# Nanobody Binding to a Clostridium Histidine Kinase: Worked Candidates

Target, a histidine kinase from Clostridium (possibly one domain of it): MKSVLTQKELSERWGVTVKALTDWRRQGILQPIKNLPVIRYGLEYIQEIEVTTLEKFSPLDRKRMEIEIEKLKKENERLMSIVSNVLSEASKLIPYIK
Starting design, a nanobody, with residues numbered sequentially along the chain: QVQLVESGGSLVQPGGSLRLSCAASGRSVSDFVMGWFRQAPGKEREFVAAILGRAGMVNYADSAKGRFTLSRDNTKNTVYLQMNSLKPDDTAVYYCAAARYIRRIDRPEKYDYWGQGTQVTVSS

Folding the sequences together gives this model.
Amino acid sequence: MKSVLTQKELSERWGVTVKALTDWRRQGILQPIKNLPVIRYGLEYIQEIEVTTLEKFSPLDRKRMEIEIEKLKKENERLMSIVSNVLSEASKLIPYIK
Amino acid sequence: QVQLVESGGSLVQPGGSLRLSCAASGRSVSDFVMGWFRQAPGKEREFVAAILGRAGMVNYADSAKGRFTLSRDNTKNTVYLQMNSLKPDDTAVYYCAAARYIRRIDRPEKYDYWGQGTQVTVSS
């Protein structure tokens, strides 16, 4: 029994283009097996995605949410920096409040 | 169960643009592979594009790449197919369809729910 799939094999299996798989991999949502010199997908990982009805929380959904969480953390850090700068500038007025 | 209703099909001139809508009821469009197919007279249904589940990944047929854009509005439970640079060859009845699983999403027999279709005609 084959334990891994190539990009071409997954493309044929799902009925999607290799470009689509490349895009989804670059987005970080579709996860190939790490630390290989070639792109391969674990059969168990692919089967988990396939047998999980899309109404349930799949590995793809988990990864999408992780990416969104990281994006929100970065935006929060940026906003906190802005607030800190505003507070710093406002503190320069304290000697003049009387 | 989900019910699908397409709208937006009309007569347009070559080079024109059209946006098709697929309104879903009963279940969220994000619970499915939401696909668009088209069928010209005397031909089999042909895959156009699909958006996959909550993750929202999109796959386009080669005939649609660069001209068509698939998007989704979860608040309206609606999927949109924006079609630009329309050609006479794009004339067909366009169908919205939903599948529960990611497997052979380019094949119409893998889709469990279908709309009634909306006619798109590009005058020659």
């Amino acid at each position: 029994m084959k334990s891994v799939l190539t990009q071409k094999e997954l493309s044929e299996r799902w009925g999607v283009t290799v470009k689509a798989l490349t895009d989804w991999r670059r987005q970080g949502i579709l996860q190939p097996i790490k630390n290989l010199p070639v792109i391969r997908y674990g059969l168990e990982y692919i089967q988990e995605i396939e047998v999980t009805t899309l109404e349930k929380f799949s590995p793809l959904d988990r990864k999408r949410m992780e990416i969104e969480i990281e994006k929100l953390k970065k935006e929060n850090e940026r906003l906190m920096s802005i607030v800190s700068n505003v507070l710093s500038e406002a503190s320069k007025l304290i000697p003049y409040i009387k | 169960q989900v019910q699908l209703v397409e709208s937006g099909g009309s007569l347009v001139q070559p080079g024109g643009s059209l946006r098709l809508s697929c309104a879903a009821s009963g279940r969220s469009v994000s619970d499915f592979v939401m696909g668009w197919f088209r069928q010209a007279p005397g031909k089999e249904r042909e895959f156009v594009a699909a958006i996959l589940g909550r993750a929202g990944m999109v796959n386009y047929a080669d005939s649609a790449k660069g001209r068509f854009t698939l998007s989704r509005d979860n608040t309206k439970n609606t999927v949109y197919l924006q079609m630009n640079s329309l050609k006479p060859d794009d004339t067909a009845v366009y169908y919205c369809a939903a599948a529960r699983y990611i497997r052979r999403i380019d094949r119409p027999e893998k889709y469990d729910y279908w709309g009634q279709g909306t006619q798109v005609t590009v005058s020659s």

The structures and binding effects described here are all computed; however plausible, none has been measured.

1. Candidate 1 made three swaps in the starting design: Asp31Ser in CDR1, Ala55Leu in CDR2 and Arg100Thr in CDR3. The variant showed better predicted binding and became the best design so far, so all three swaps were kept. Asp31 had only grazed target Leu54 and Glu55, whereas Ser31 packed against target Lys56. Ala55 had packed on target Leu60, with backbone hydrogen bonds to Asp61 and Arg64; Leu55 packed on target Ile29 instead. Position 100 made only slight contact before and after. The binder's Arg27 also gained a hydrogen bond to the backbone of target Leu54 and packing on Lys56, while Leu52 lost its packing on Trp24. Leucine's larger nonpolar side chain probably suited Ile29, though the three swaps share the credit.

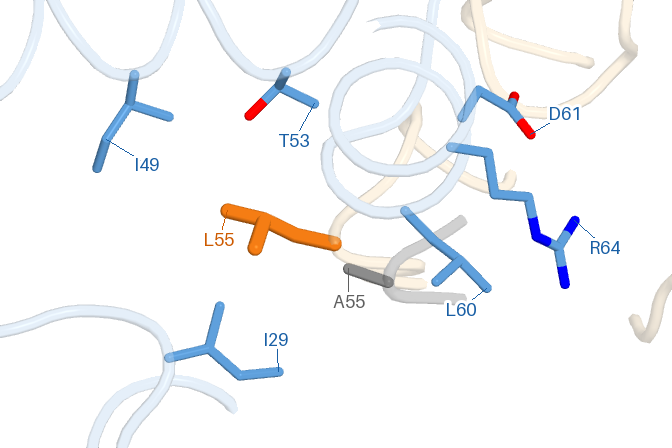
Close-up of Ala55Leu, with the old side chain in gray, the new one in orange and target residues including Ile29, Leu60 and Asp61 in blue. The close-ups each come from a single predicted structure, whose polar contacts are dashed; the text goes by what most predictions agree on, which may be fewer bonds.

2. Candidate 2 combined Arg27Glu in CDR1, Val58Ile in CDR2 and Ile102Val in CDR3. The variant's predicted grip on the target loosened, and the best design so far stayed as it was. Arg27 had bonded to the backbone of target Leu54 and packed on Lys56; Glu27 found no steady partner. Ile58 kept the backbone hydrogen bond to target Trp24. Val102 still packed on target Trp14 and Glu50, and gained a backbone pairing with Glu50, but lost Thr53 and Leu54. The whole pose shifted, costing the binder's Arg54 its bonds to Thr53 and to the backbone of Glu55. The loss of Arg27's contacts may have contributed, but no swap was tested alone.

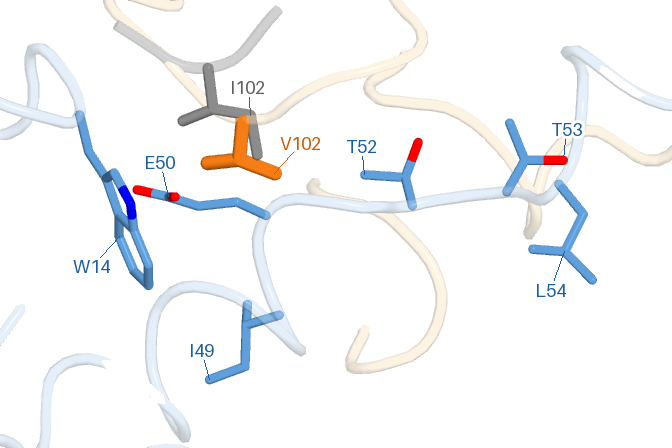
Close-up of Ile102Val, with target Trp14, Glu50, Thr53 and Leu54 among the residues drawn.

3. Candidate 3 carried Val58Ile in CDR2 with Ile102Val and Ile105Val in CDR3. The variant was predicted to bind the target better, and its three swaps were carried forward. Ile58 again kept the backbone bond to target Trp24. Val102 held on to target Trp14, Glu50 and Leu54 but gave up Thr53. Val105 kept its backbone pairing with Trp14 and lost its packing on Val16. Elsewhere, Leu52 gained a backbone hydrogen bond to target Thr53, and Arg54 packed on Thr53 and bonded to the backbone of Lys56. Arg27 lost its bond at Leu54, and Val33 its packing there. The new CDR2 contacts perhaps outweighed the lost packing, with the smaller valines easing the fit.

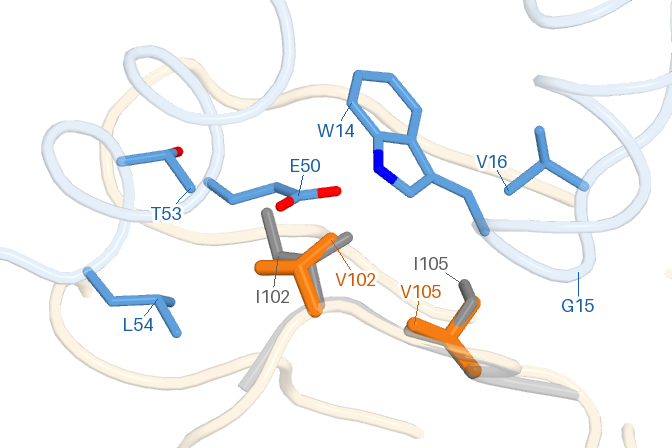
Close-up of Ile102Val and Ile105Val, with target Trp14, Val16, Glu50 and Leu54 among the residues drawn.

4. Candidate 4 brought in Gly53Asp and Ile58Lys in CDR2 and Val105Leu in CDR3. Its entry listed the predicted effect on binding as strongly unfavorable, and none of the swaps was kept. In the best design so far, Gly53 lightly touched target Thr53 and Leu54, Ile58 made its backbone bond to Trp24, and Val105 paired with the backbone of Trp14. For the variant, the model could not settle on a reliable pose, so there were no new contacts to read. The charge of Lys58 may have been unwelcome beside Trp24, but the trial did not separate the three swaps.

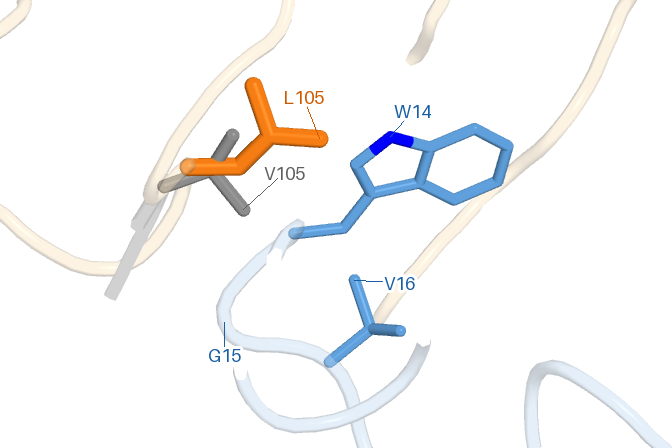
Close-up of Val105Leu, with target Trp14, Gly15 and Val16.

5. Candidate 5 tested Leu55Ala in CDR2 with Arg103Thr and Asp106Asn in CDR3. Now, when it came to this trio, predicted binding got much worse, and the best design so far was unchanged. Leu55 had packed on target Ile29 and Thr53, with a backbone bond to Thr53; Ala55 went back to Leu60, Asp61 and Arg64, as in the starting design. Arg103 had packed on target Arg13 despite the like charges, while Thr103 scarcely reached it. Asn106 still packed on Gly15. Leu52 and Arg54 also lost contacts with Thr53. Alanine was probably too small to hold the Ile29 contact.

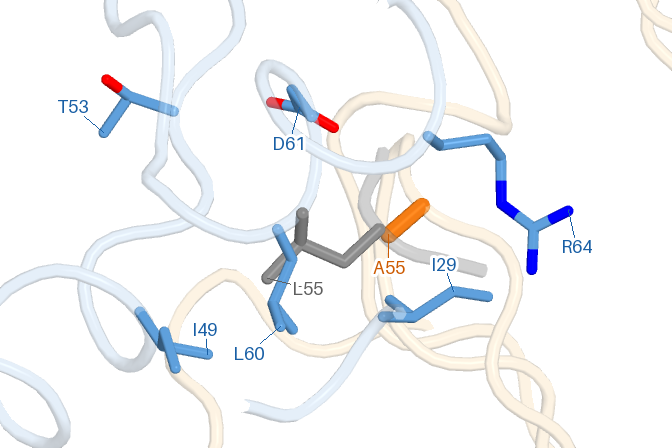
Close-up of Leu55Ala, with target Ile29, Thr53, Leu60 and Asp61 among the residues drawn.

6. Candidate 6 paired Arg27Glu in CDR1 with Arg103Tyr in CDR3. The variant showed far poorer predicted binding, and neither swap was kept. Arg27 had by now only a light touch on target Leu54, and Glu27 had no steady contact. Tyr103 still packed on target Arg13, without the like charge that Arg103 had placed there. The visible losses lay in CDR2: the backbone bond from Leu52 to Thr53, and the bonds from the side chain of Arg54 to the backbones of Glu55 and Lys56. Those losses may account for the drop, but the contacts do not show which swap caused them.

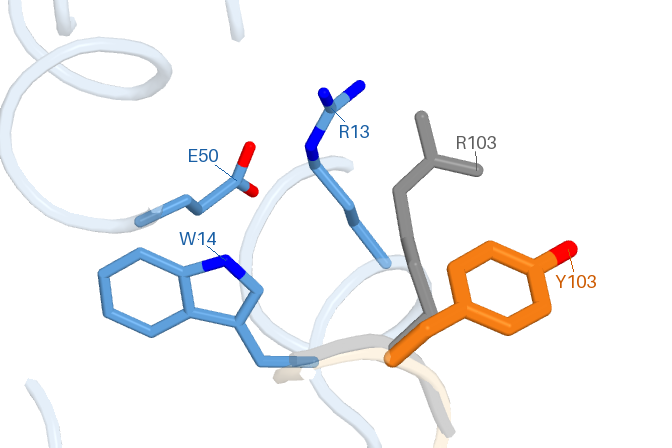
Close-up of Arg103Tyr, with target Arg13, Trp14 and Glu50.

7. Candidate 7 carried Ser31His in CDR1, Leu52His in CDR2 and Arg104Lys in CDR3. The variant's predicted grip on the target loosened severely, and the best design so far stood. Ser31 had touched the target lightly, and Leu52 had made its backbone bond to Thr53. Arg104 had done more: its side chain bonded to the backbone of target Glu12, its backbone paired with Arg13 and Trp14, and it packed on Gly15. No dependable pose emerged for the variant. Lysine keeps the positive charge but has fewer hydrogen-bonding groups than arginine, which may have mattered here.

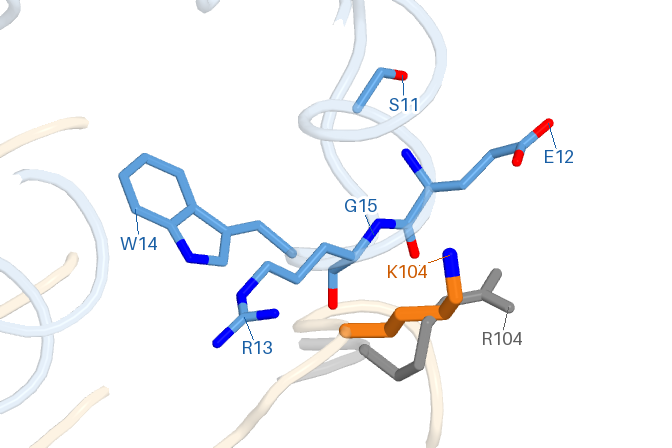
Close-up of Arg104Lys, laid onto the earlier design's pose, with target Glu12, Arg13, Trp14 and Gly15 among the residues drawn.

8. Candidate 8 joined two CDR3 swaps, Tyr101Arg and Arg103Tyr. The variant was predicted to bind the target better, and it became the best design so far with both swaps kept. Position 101 brushed target Leu54 before and after. Tyr103 packed on target Arg13, as Arg103 had, but without the clash of like charges. Asn59 in CDR2 also gained packing on Trp24. Relief of that repulsion is a reasonable inference, yet Tyr103 had fared badly beside Glu27 in candidate 6, so its partners evidently mattered.

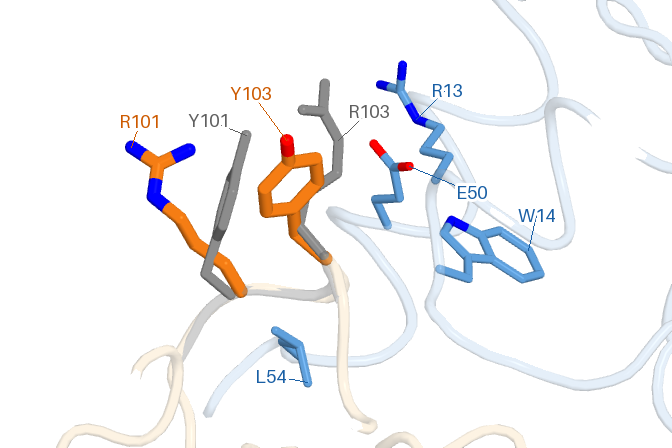
Close-up of Tyr101Arg and Arg103Tyr, with target Arg13, Trp14, Glu50 and Leu54.

9. Candidate 9 introduced Ile58Phe in CDR2 with Arg104His and Val105Phe in CDR3. Its entry listed the predicted effect on binding as strongly unfavorable, and the swaps were dropped. Ile58 had bonded through its backbone to target Trp24. Arg104 had held the backbones of Glu12, Arg13 and Trp14, and Val105 had paired with the backbone of Trp14. The model gave the variant no trustworthy placement. Two large aromatic rings at 58 and 105 may have been too bulky, though the loss of Arg104 could equally be to blame.

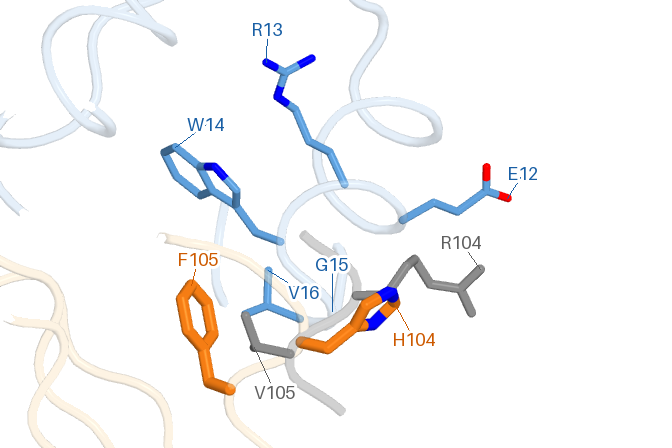
Close-up of Arg104His and Val105Phe, with target Glu12, Arg13, Trp14 and Val16 among the residues drawn.

10. Candidate 10 combined Arg27Tyr in CDR1 with Gly53Asp in CDR2. Now, when it came to this pair, predicted binding got much worse, and the best design so far remained in place. Arg27 had packed on target Lys56 despite their like charges; Tyr27 made no steady contact. Asp53 lost even the light touches of Gly53 on Thr53 and Leu54. The pose shifted: Leu52 exchanged its backbone bond to Thr53 for packing on Trp24, and Arg54 lost its backbone bonds to Thr53. The larger, charged Asp53 may have disturbed this stretch, but Tyr27 changed at the same time.

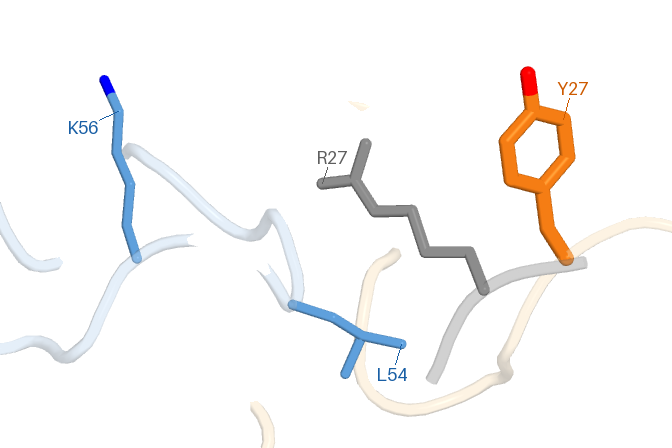
Close-up of Arg27Tyr, with target Leu54 and Lys56.

11. Candidate 11 made Gly53Thr and Arg54Lys in CDR2 and Asp106Glu in CDR3. The variant showed far poorer predicted binding, and nothing was carried forward. The binder's Thr53 packed on the target's Thr53, a gain over glycine. Arg54 had bonded to target Thr53 through its backbone, packed on it, and bonded through its side chain to the backbone of Glu55; Lys54 merely grazed Thr52. Glu106 kept the packing on Gly15. Leu52 and Leu55 also lost their backbone bonds to Thr53. Lysine, with fewer hydrogen-bonding groups, was probably a poor stand-in for Arg54.

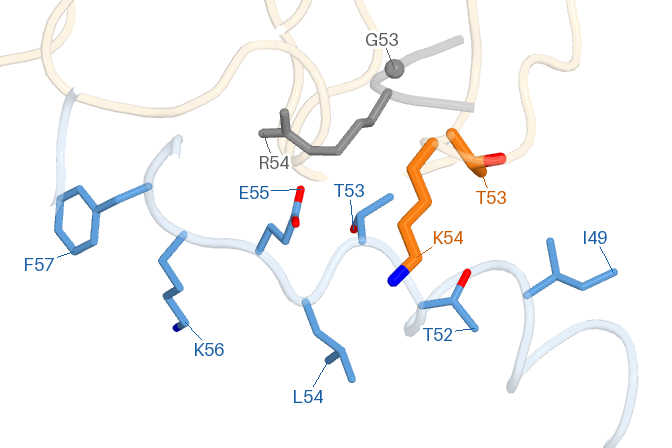
Close-up of Gly53Thr and Arg54Lys, with target Thr52, Thr53, Leu54 and Glu55 among the residues drawn.

12. Candidate 12 placed three swaps in CDR3: Thr100Ala, Val102Ile and Lys110Glu. The variant's predicted grip on the target loosened, and the best design so far kept its place. Ala100 touched target Leu54 as faintly as Thr100 had, and position 110 had no steady contact either way. Ile102 packed on Trp14, Glu50 and Leu54 as Val102 had, and added Thr53. Ser31 gained a bond to the backbone of Glu55, but Tyr103 lost its packing on Arg13. That loss may have weighed against the gains; the contacts explain the result only in part.

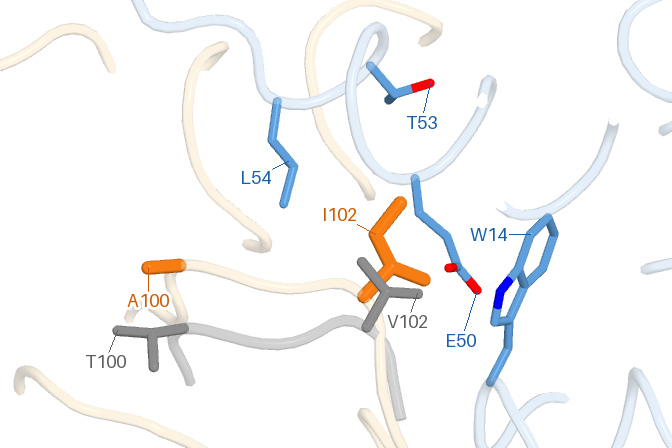
Close-up of Thr100Ala and Val102Ile, with target Trp14, Glu50, Thr53 and Leu54.

13. Candidate 13 tried Ser30Leu and Ser31Leu in CDR1 with Met57Ile in CDR2. The variant was predicted to bind the target far worse, and all three swaps were set aside. Ser30 had brushed target Thr53, Ser31 had packed on Lys56, and Met57 had packed on Trp14, Trp24 and Ile29. The variant had no pose reliable enough to interpret. Two nonpolar leucines near the charged Lys56 may have been a poor match, although the change at Met57 cannot be excluded.

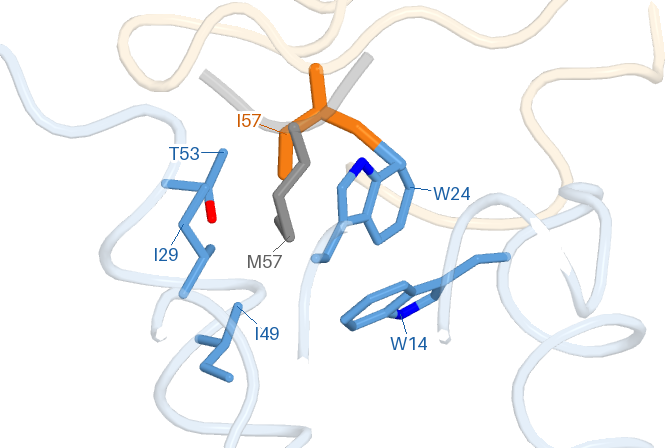
Close-up of Met57Ile, with target Trp14, Trp24 and Ile29 among the residues drawn.

14. Candidate 14 made two CDR2 swaps, Leu55Val and Ile58Val. Its entry listed the predicted effect on binding as strongly unfavorable, and the best design so far was retained. Leu55 had packed on target Ile29 and Thr53 and bonded to Thr53 through its backbone; Val55 only skimmed Ile29. Val58 kept the backbone bond to Trp24. Arg27 lost its packing on Lys56, and Leu52 its backbone bond to Thr53. The smaller valine at 55 probably reached Ile29 less well, though Val58 was present too.

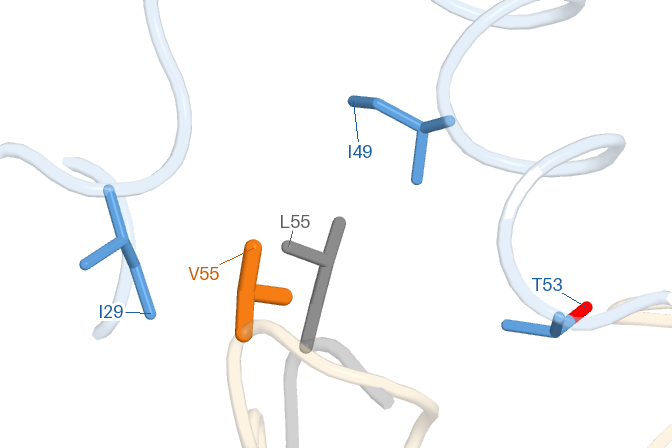
Close-up of Leu55Val, with target Ile29, Ile49 and Thr53.

15. Candidate 15 changed three CDR2 residues: Leu52Pro, Leu55Phe and Met57Leu. Now, when it came to this set, predicted binding got much worse, and none of it was kept. Leu52 and Leu55 had each made a backbone bond to target Thr53, Leu55 had also packed on Ile29 and Thr53, and Met57 had packed on Trp14, Trp24 and Ile29. The model found no firm position for the variant. The bulkier ring of Phe55 may not have fitted where leucine had, but all three swaps altered contact residues.

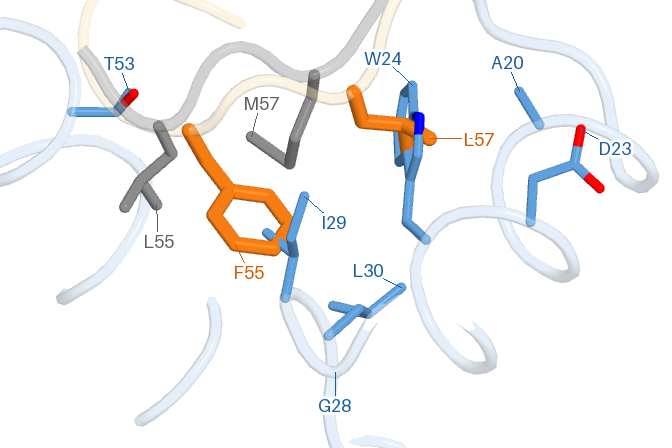
Close-up of Leu55Phe and Met57Leu, laid onto the earlier design's pose, with target Trp24, Ile29 and Thr53 among the residues drawn.

16. Candidate 16 combined Gly53Ser and Leu55Val in CDR2 with Val105Leu in CDR3. The variant showed far poorer predicted binding, and the best design so far did not change. Ser53 touched target Thr53 as lightly as glycine had. Val55 again just grazed Ile29 and lost Thr53. Leu105 kept the backbone pairing with Trp14. Val33 gained packing on Leu54, but Arg27 lost Lys56 and Leu52 lost its bond to Thr53. The shorter side chain at 55 is again a likely contributor, echoing candidate 14.

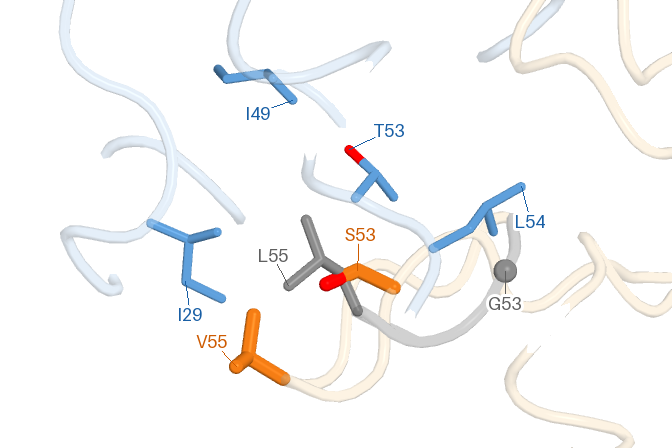
Close-up of Gly53Ser and Leu55Val, with target Ile29, Ile49, Thr53 and Leu54.

17. Candidate 17 carried Ser31Leu in CDR1, Leu52Lys in CDR2 and Arg104Ser in CDR3. The variant's predicted grip on the target loosened severely, and the swaps went no further. Ser31 had packed on target Lys56, Leu52 had bonded to Thr53 through its backbone, and Arg104 had held the backbones of Glu12, Arg13 and Trp14. The variant yielded no pose worth trusting. Serine is much shorter than arginine and uncharged, so it probably could not replace the Glu12 contact.

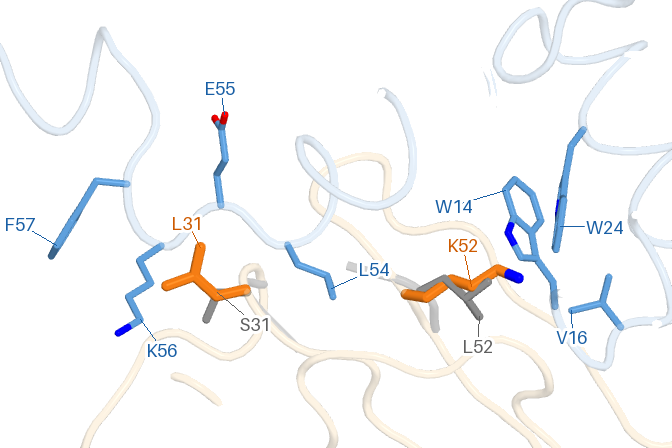
Close-up of Ser31Leu and Leu52Lys, laid onto the earlier design's pose, with target Trp24, Leu54 and Lys56 among the residues drawn.

18. Candidate 18 made three CDR3 swaps: Thr100Ser, Arg101Pro and Arg104Gly. The variant was predicted to bind the target far worse, and the best design so far was left alone. Thr100 and Arg101 had only brushed target Leu54, while Arg104 had made the bonds to Glu12, Arg13 and Trp14. Once more the model offered no dependable pose. Glycine has no side chain with which to bond to the backbone of Glu12, a likely part of the loss, though Pro101 may also have contributed.

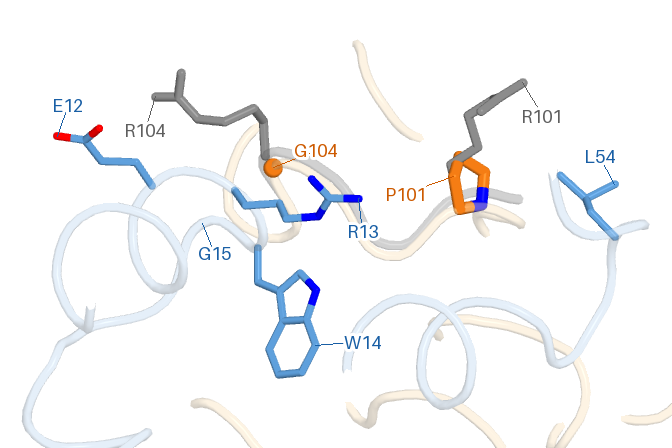
Close-up of Arg101Pro and Arg104Gly, with target Glu12, Arg13, Trp14 and Leu54 among the residues drawn.

19. Candidate 19 paired two CDR2 swaps, Gly53Leu and Leu55Phe. Its entry listed the predicted effect on binding as strongly unfavorable, and neither was kept. Gly53 had lightly touched target Thr53 and Leu54, and Leu55 had packed on Ile29 and Thr53 with a backbone bond to Thr53. The variant could not be placed with confidence. Both swaps added bulk to neighboring parts of CDR2, which may have been more than the site could accept.

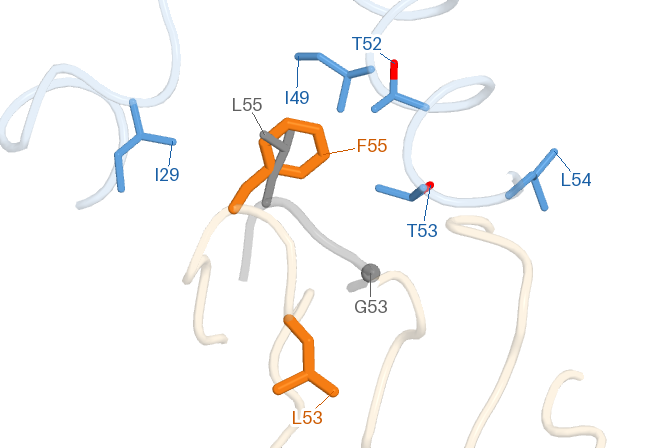
Close-up of Gly53Leu and Leu55Phe, with target Ile29, Thr53 and Leu54 among the residues drawn.

The best design overall was candidate 8, predicted to bind far better than the starting design. It carried Asp31Ser, Ala55Leu, Val58Ile, Arg100Thr, Tyr101Arg, Ile102Val, Arg103Tyr and Ile105Val: QVQLVESGGSLVQPGGSLRLSCAASGRSVSSFVMGWFRQAPGKEREFVAAILGRLGMINYADSAKGRFTLSRDNTKNTVYLQMNSLKPDDTAVYYCAAATRVYRVDRPEKYDYWGQGTQVTVSS

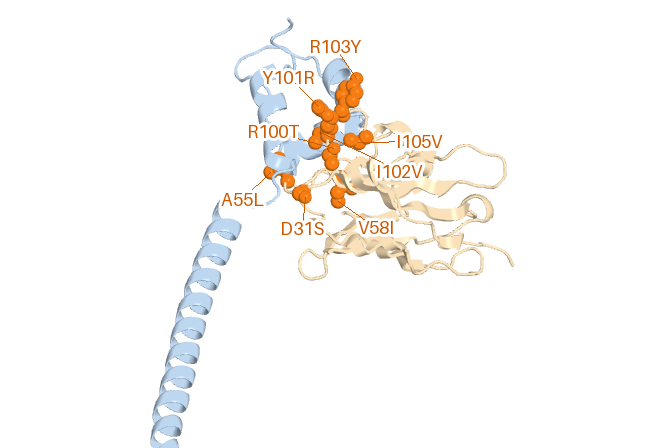
The whole final complex, with the target in pale blue, the binder in pale orange and the side chains that differ from the start shown as orange spheres.

**What this target wants from a binder**

The predictions favored a medium-sized nonpolar side chain at position 55, where leucine met target Ile29 and Thr53. Alanine, valine and phenylalanine all appeared in much weaker candidates, always with other swaps. Nearby, Met57 packed on Trp14, Trp24 and Ile29, and neither isoleucine nor leucine replaced it successfully in the combinations tried.

Arginine was favored at 54 and 104, where its side chain bonded to the target's backbone. Lysine at 54, and lysine, histidine, serine or glycine at 104, all came with large predicted losses. Arg27 is also worth keeping: glutamate and tyrosine there lost steady contact.

In CDR3, tyrosine at 103 avoided placing a like charge beside target Arg13, but helped only in the right company. Valine served well at 102 and 105. Returning 102 to isoleucine coincided with a plain loss, while leucine or phenylalanine at 105 appeared only in much weaker candidates. At 58, isoleucine held the backbone bond to Trp24; valine held it too, while lysine and phenylalanine came in candidates with no reliable pose.

The predictions advise against filling position 53, since aspartate, threonine, serine and leucine all accompanied large losses, and against disturbing Leu52, whose backbone bond to Thr53 vanished in many weak candidates. Small, polar Ser31 looked preferable to leucine or histidine beside Lys56. Most of these swaps were tested in company, so each lesson is a lead to test singly, not a settled rule.